Editing a minibinder against the chaperone NapD

The target is the chaperone NapD from Gammaproteobacteria: MNLSGILVVVPPARVEDATRALNVLPGVEVHHVEPATGRIVVVQEAETVEGEVAALCRIKALPGVMLAEMVYHVFDETPPERDAIPAEMAES

The starting design is an 86-residue minibinder: SARAMKEIMTKYGPALIRYLMIGGSAREFVSIIRGLSRRERRILLYAAAQIIKKMSRGDAERTIRELKERLSEEDRRILEEALRRV

Structure prediction before any mutation:
């Protein structure tokens, strides 16, 4: 399972519509909205990296989205190479 | 566990983005992580490093300075290691 944090930017006038559209996407939840600047914080969950990429592409394709950027990404099953956050490593 | 990591990032990941990408308070963020376990703090600090690496140089330098001024010695070391590895 993969979890990513995504910053979405839309024109402020489109924030309500964009928030609604984001919340109907599978695996996507809106957690914070800055209406004055059109910035929306989204958490997205997918079972695979391919699913994460596909979901990000769907977000980018929504009407009014000027930017959608994955700003963090966390694995919970297989640790990636040494620069990623360890999932189930023995941490006491 | 994998579920615990998901819960941590679901619960605190949005606050991290709010602080680092939208201009929230370093003091507020540090206060949140201070109440967490060492593992939880490590997870969030590695995620913070990922976000900082996507900032402009000026914003990244300012953010790192703000965090280092407020973090415990242990958490500063974790952040520095994360920034080097990410």
């Amino acid at each position: 399972m993969n979890l990513s944090g995504i910053l979405v930017v839309v024109p402020p006038a489109r924030v309500e519509d964009a928030t609604r559209a984001l919340n109907v996407l599978p695996g996507v939840e809106v957690h914070h909205v800055e209406p004055a600047t059109g910035r929306i914080v989204v958490v997205q969950e997918a079972e695979t990296v391919e699913g994460e990429v596909a979901a990000l592409c769907r977000i980018k394709a929504l009407p009014g989205v000027m930017l959608a950027e994955m700003v963090y990404h966390v694995f919970d099953e297989t640790p990636p190479e040494r620069d990623a956050i360890p999932a189930e490593m023995a941490e006491s | 566990s994998a579920r615990a990591m998901k819960e941590i990032m679901t619960k605190y990941g949005p606050a991290l983005i709010r602080y680092l990408m939208i201009g929230g308070s370093a003091r507020e963020f540090v206060s949140i992580i201070r109440g967490l376990s060492r593992r939880e703090r490590r997870i969030l600090l590695y995620a913070a490093a990922q976000i900082i690496k996507k900032m402009s140089r000026g914003d990244a330098e300012r953010t790192i300075r703000e965090l280092k001024e407020r973090l415990s010695e242990e958490d500063r070391r974790i952040l520095e290691e994360a920034l080097r590895r990410v």

All structures and binding effects here are predicted by computer rather than measured.

Is the P14F candidate a stronger binder than the starting design, our first baseline? No, it is predicted to be weaker. P14, in the binder's first helix, rests against the target's H31 and V43. With phenylalanine there, no reliable bound arrangement emerges, which suggests that the large ring fits poorly where the compact proline sits.

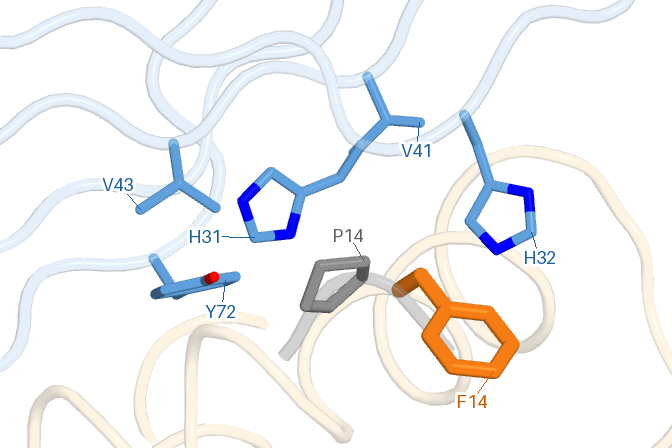
P14F beside target H31, H32, V41, V43 and Y72, with the old side chain in gray, the new one in orange and target residues in blue. Dashes in these pictures mark polar contacts in a single prediction; only those that persist from model to model count as bonds in the text.

Does T10S make the binder hold more tightly or more loosely than the baseline? Neither; it is expected to bind about as well. Threonine and serine at this first-helix position both just graze the target's L3 and H31, so the lost methyl group seems to matter little. The baseline keeps T10.

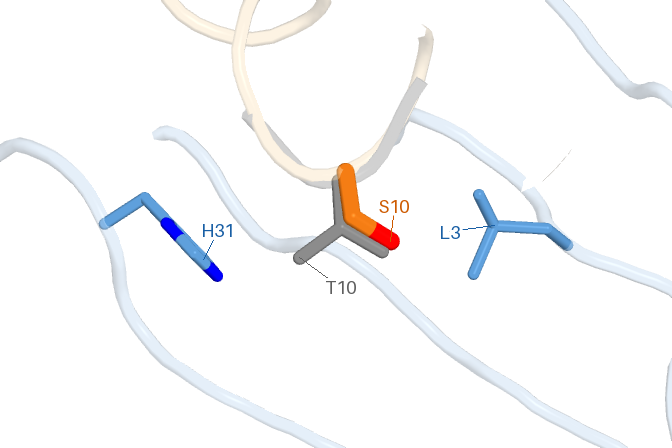
T10S with target L3 and H31.

What is the verdict on I32G: tighter, looser or the same? Far tighter, by prediction. Position 32, in the binder's second helix, has no steady contact with the target before or after. Elsewhere, binder A2 gains a backbone hydrogen bond to target D76, while binder M5 and K6 meet target F75 and L3, respectively. Removing the side chain may let the helices settle differently. This candidate becomes the baseline.

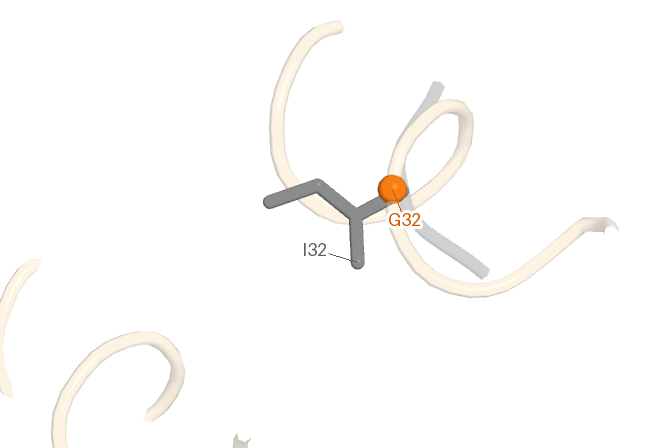
I32G, with no target residue near enough to be drawn.

Is the K6E candidate a stronger binder than the baseline? No, it is computed to be far weaker. K6, in the binder's first helix, lies against the target's M1, L3 and E45 and forms a salt bridge with E45. The edit leaves no dependable model of the complex, probably because it puts two negative charges where opposite ones were paired.

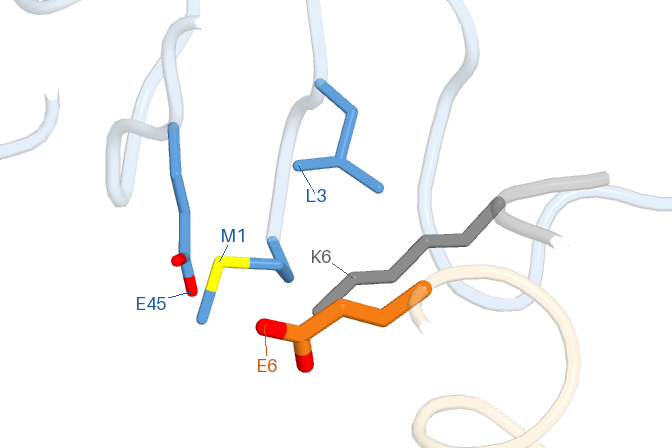
K6E with target M1, L3 and E45.

Would R18M bind more tightly or more loosely? More loosely, in the prediction. Methionine at this first-helix position still touches the target's H32, as arginine does, but binder A2 loses its backbone hydrogen bond to target D76. Simply reaching H32 appears insufficient, and arginine's charge or polar tip may contribute something more.

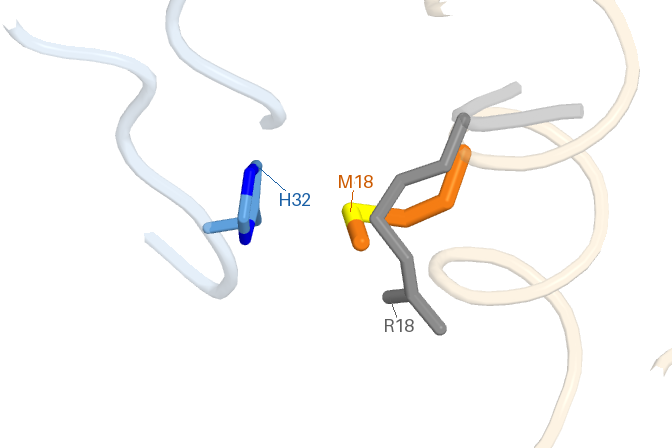
R18M beside target H32.

Is binding tighter, looser or the same with Q50N? Looser, as modelled. Q50, in the binder's third helix, leans on the target's Y72 and hydrogen bonds to the backbone of its H73. Asparagine offers the same amide on a chain one carbon shorter and keeps neither contact, so reach is the likely problem. The binder also shifts: its M9 gains a backbone hydrogen bond to target Y72, but its A2 and M5 lose contacts in the target's F75 and D76 loop.

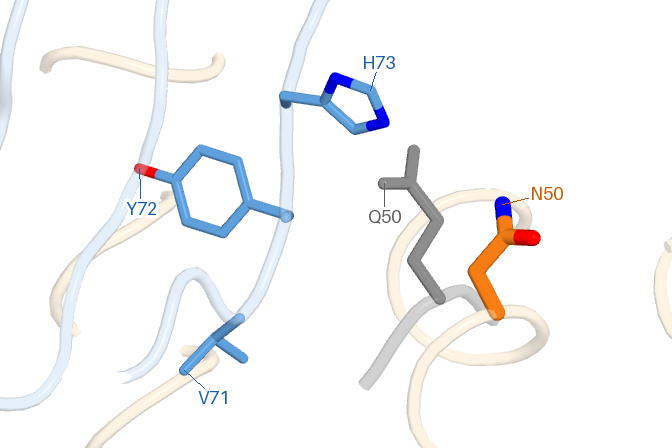
Q50N with target V71, Y72 and H73.

Does R18Q give a stronger binder than the baseline? No, predicted binding is weaker. Glutamine keeps the contact with target H32, while binder I22 loses touch with target R39. A neutral polar side chain thus fails to replace arginine, as the nonpolar methionine does, which hints at a role for the positive charge.

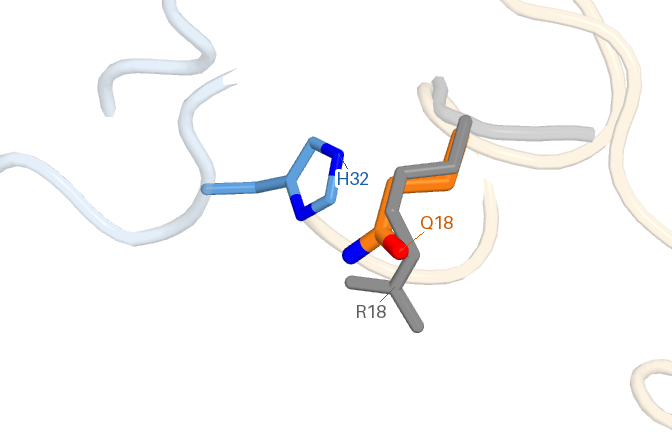
R18Q beside target H32.

Will the M5N candidate hold the target more tightly or more loosely? It is expected to hold more loosely. M5, early in the binder's first helix, nestles among the target's L3, V74, F75 and D76. The shorter, polar asparagine only brushes these and target E77, and is presumably a poor match for a largely hydrophobic patch. Binder A2 also loses its hydrogen bond to target D76, and binder K6 its contact with target M1.

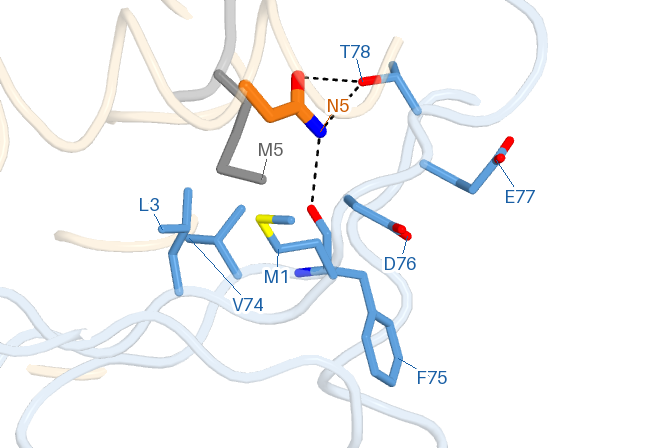
M5N among target M1, L3, V74, F75, D76, E77 and T78.

What is your verdict on the binder edit R39F: tighter, looser or unchanged? Looser, by computation. Neither side chain at this third-helix position engages the target steadily, and the only contact lost is the hydrogen bond from binder A2 to target D76. The contacts give no clear explanation.

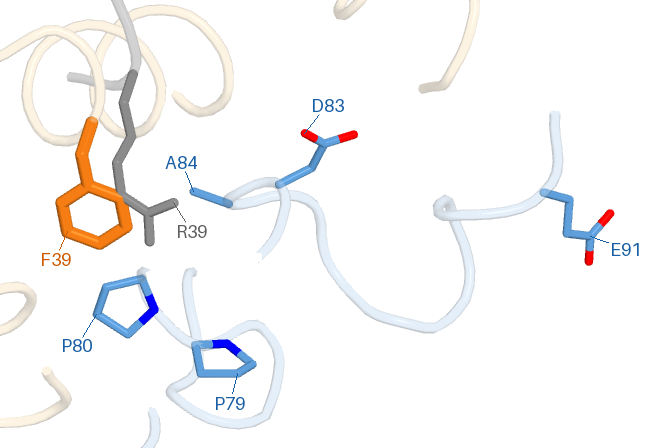
Binder R39F with target P79, P80, D83, A84 and E91.

Is the A26S candidate a stronger binder than the baseline? Yes, it is predicted to be stronger. Position 26 lies in the binder's second helix, where neither alanine nor serine makes lasting contact with the target. The hydroxyl might help the binder's own fold, but the contacts do not account for the gain. A26S joins I32G in the baseline.

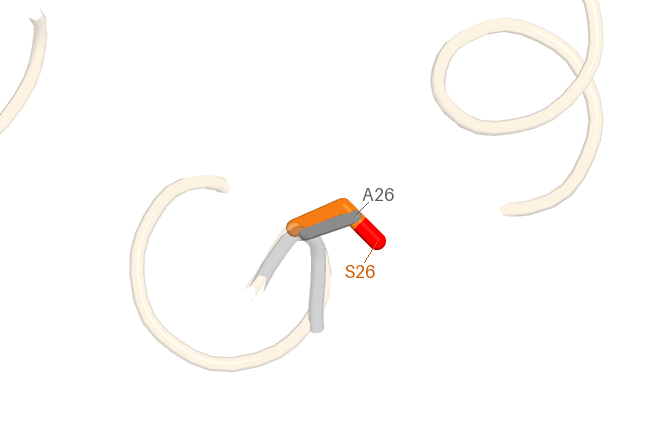
A26S, with no target residue close enough to show.

Does the I51W candidate bind more tightly or more loosely? Far more loosely, according to the prediction. I51, in the binder's third helix, presses against V71 and Y72 on a target strand. With tryptophan, the binder cannot be placed with confidence. Both residues are hydrophobic, so the likely trouble is the bulk of the double ring.

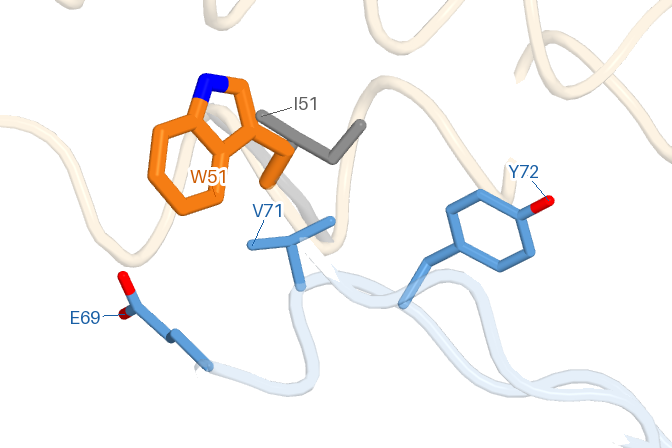
I51W laid onto the earlier design's pose, with target E69, V71 and Y72.

Tighter, looser or the same for I43H? Far tighter, as computed. Isoleucine at this third-helix position has no steady partner on the target, whereas histidine reaches the target's loop residue E77. Binder R39 now forms a salt bridge with E77 too, and binder P14 and K54 gain contacts with target V41 and E69, respectively. A polar ring plausibly suits the acidic loop better than a hydrocarbon does. Although binder M5 lets go of target L3, V74 and F75, this candidate becomes the baseline.

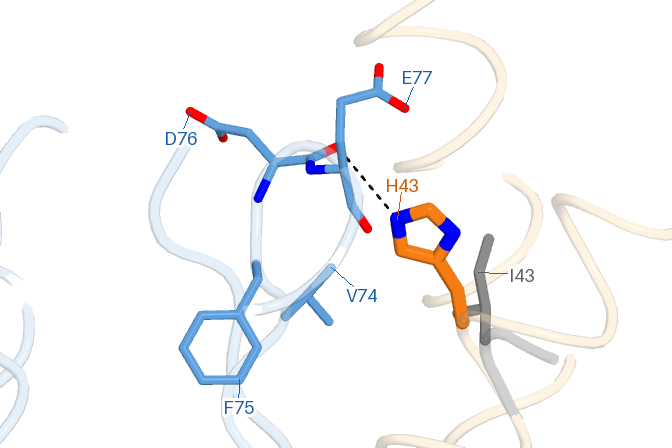
I43H with target V74, F75, D76 and E77.

Is P14N stronger than this new baseline? No, its modelled binding is weaker. Proline touches the target's H31, V41 and V43, while asparagine keeps only H31. Other first-helix residues pick up contacts, but binder R39 and H43 lose target E77, and binder I22 loses target R39. Taken with P14F, this suggests that the site prefers a side chain both compact and nonpolar.

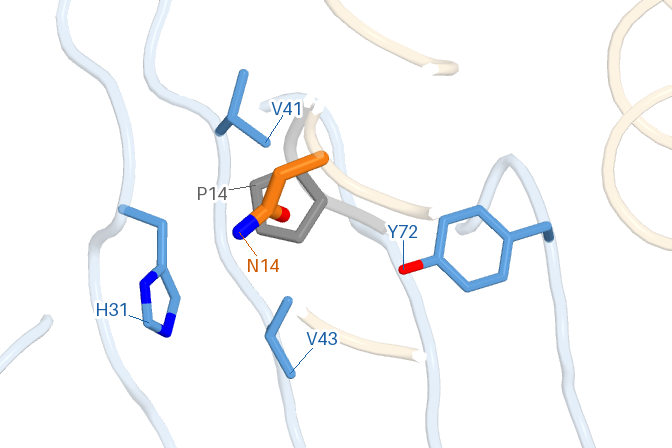
P14N with target H31, V41, V43 and Y72.

Would you expect I51E to bind more tightly or more loosely? Far more loosely is the prediction. Where isoleucine covers the target's V71 and Y72, glutamate yields no trustworthy bound arrangement. Burying a charge against these residues is probably costly, so alongside I51W, the position seems to need a hydrophobic side chain of moderate size.

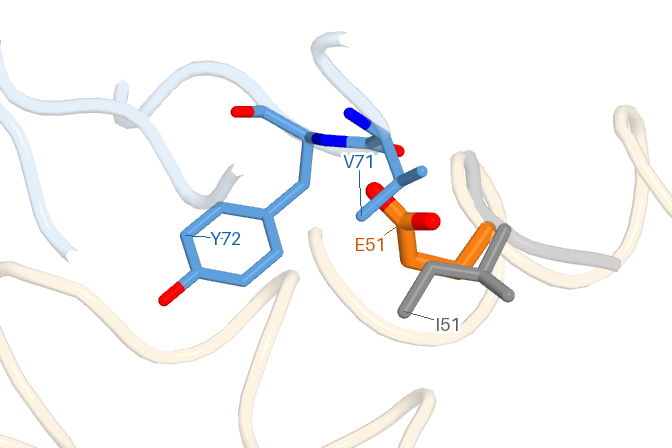
I51E laid onto the earlier design's pose, with target V71 and Y72.

How does A47S come out: tighter, looser or the same? Far looser, in the model. A47, in the binder's third helix, sits against the target's Y72. Serine keeps that contact, but the binder shifts and its R39 and H43 both lose target E77. Even an added hydroxyl may be enough to disturb a close, nonpolar fit against the ring.

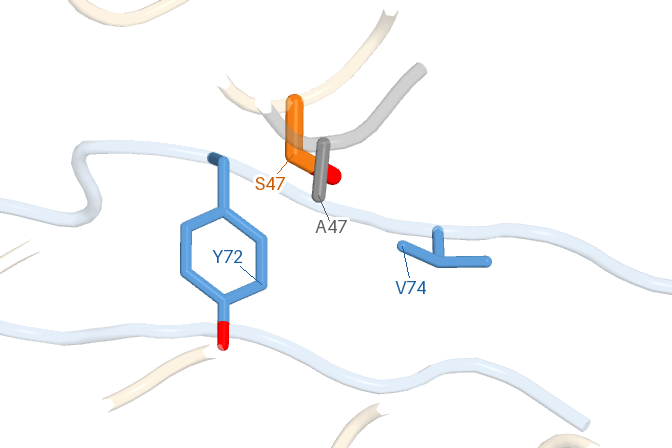
A47S with target Y72 and V74.

Does A47K make a stronger binder than the baseline? No, it is predicted to be far weaker. Lysine gives up alanine's contact with target Y72 and only skims target H73. The binder moves, and although its K6 and M9 gain contacts, its Q50 leaves target Y72 and its R39 and H43 leave target E77. There appears to be no room for a long, charged side chain.

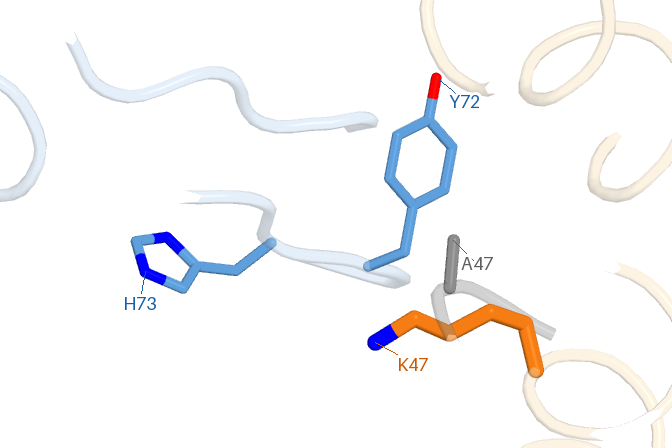
A47K with target Y72 and H73.

Does R18I hold the target more tightly or more loosely? More loosely, as computed. Isoleucine still meets target H32, and binder M5 and M9 gain contacts with target D76 and Y72, respectively, but the salt bridge between binder R39 and target E77 disappears. All three neutral replacements for R18 touch H32 yet fare worse, so charge may matter, though the contacts do not show how.

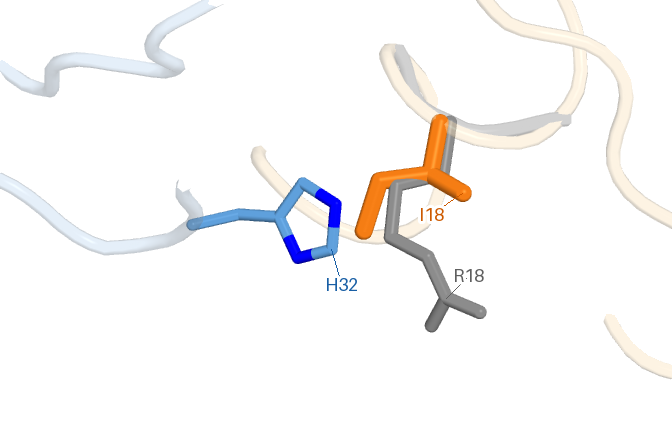
R18I beside target H32, with the old binder laid onto the new pose.

What is the verdict on K54G: tighter, looser or no different? Looser, by prediction. K54, in the binder's third helix, lies against the target's V71 and E69 and forms a salt bridge with E69. Glycine keeps none of this and may also make the helix less stable. Binder M9 gains a contact with target Y72, while binder H43 loses target E77.

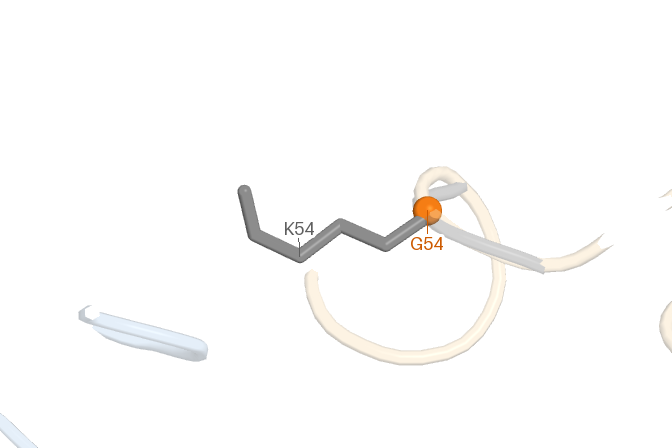
K54G, with the old binder laid onto the new pose and no target residue near enough to be drawn.

Is the A47G candidate a stronger binder than the baseline? No, it is expected to be far weaker. Without alanine's methyl group, the position hardly reaches target Y72. Binder M5 regains target V74, but binder P14 loses target V41, and binder R39 and H43 again lose target E77. Since serine, lysine and glycine all cost heavily, alanine seems to offer a particular combination of small size, nonpolar surface and helix stability.

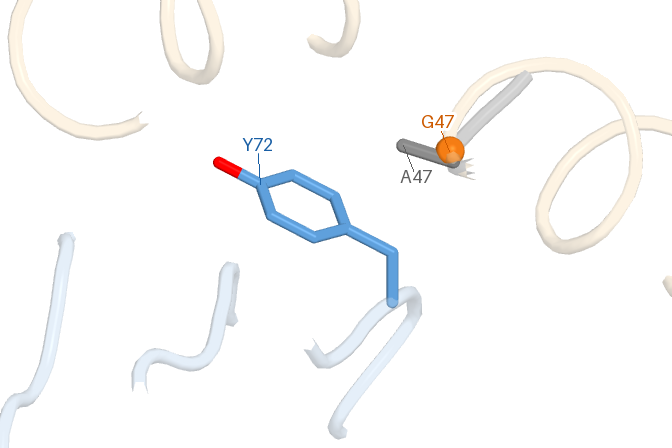
A47G beside target Y72, with the old binder laid onto the new pose.

The best design overall carries A26S, I32G and I43H. It has a confidently modelled interface and is predicted to bind far more strongly than the starting design.

Its sequence is: SARAMKEIMTKYGPALIRYLMIGGSSREFVSGIRGLSRRERRHLLYAAAQIIKKMSRGDAERTIRELKERLSEEDRRILEEALRRV

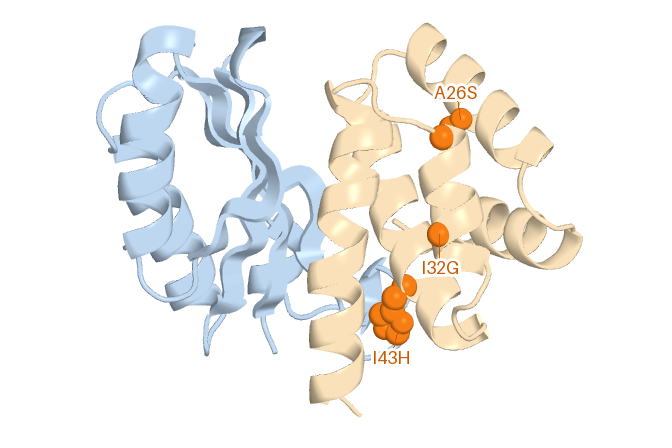
The whole final complex, with the target in pale blue, the binder in pale orange and the side chains that differ from the start as orange spheres.

For this target, the predictions favor a binder whose first and third helices lay closely fitting nonpolar side chains across the target's strands. They favor alanine at binder position 47 against target Y72, isoleucine at 51 against target V71 and Y72, and compact proline at 14 against target H31, V41 and V43. Binder M9, I17, M21 and I22 extend this surface, though no edit tests them.

Around that core, the predictions favor polar side chains with enough reach and a complementary charge. Binder K6, R39 and K54 pair with target E45, E77 and E69, respectively, and binder H43 also meets E77. Binder Q50 reaches the backbone of target H73, and arginine is preferred at binder position 18 beside target H32. Away from the interface, binder G32 and S26 help for reasons that remain uncertain.

The predictions argue against putting bulky rings, charges or polar groups into the snug nonpolar sites, removing the methyl group of binder A47, shortening binder Q50, and neutralizing or reversing the positive charges that face the target's glutamates.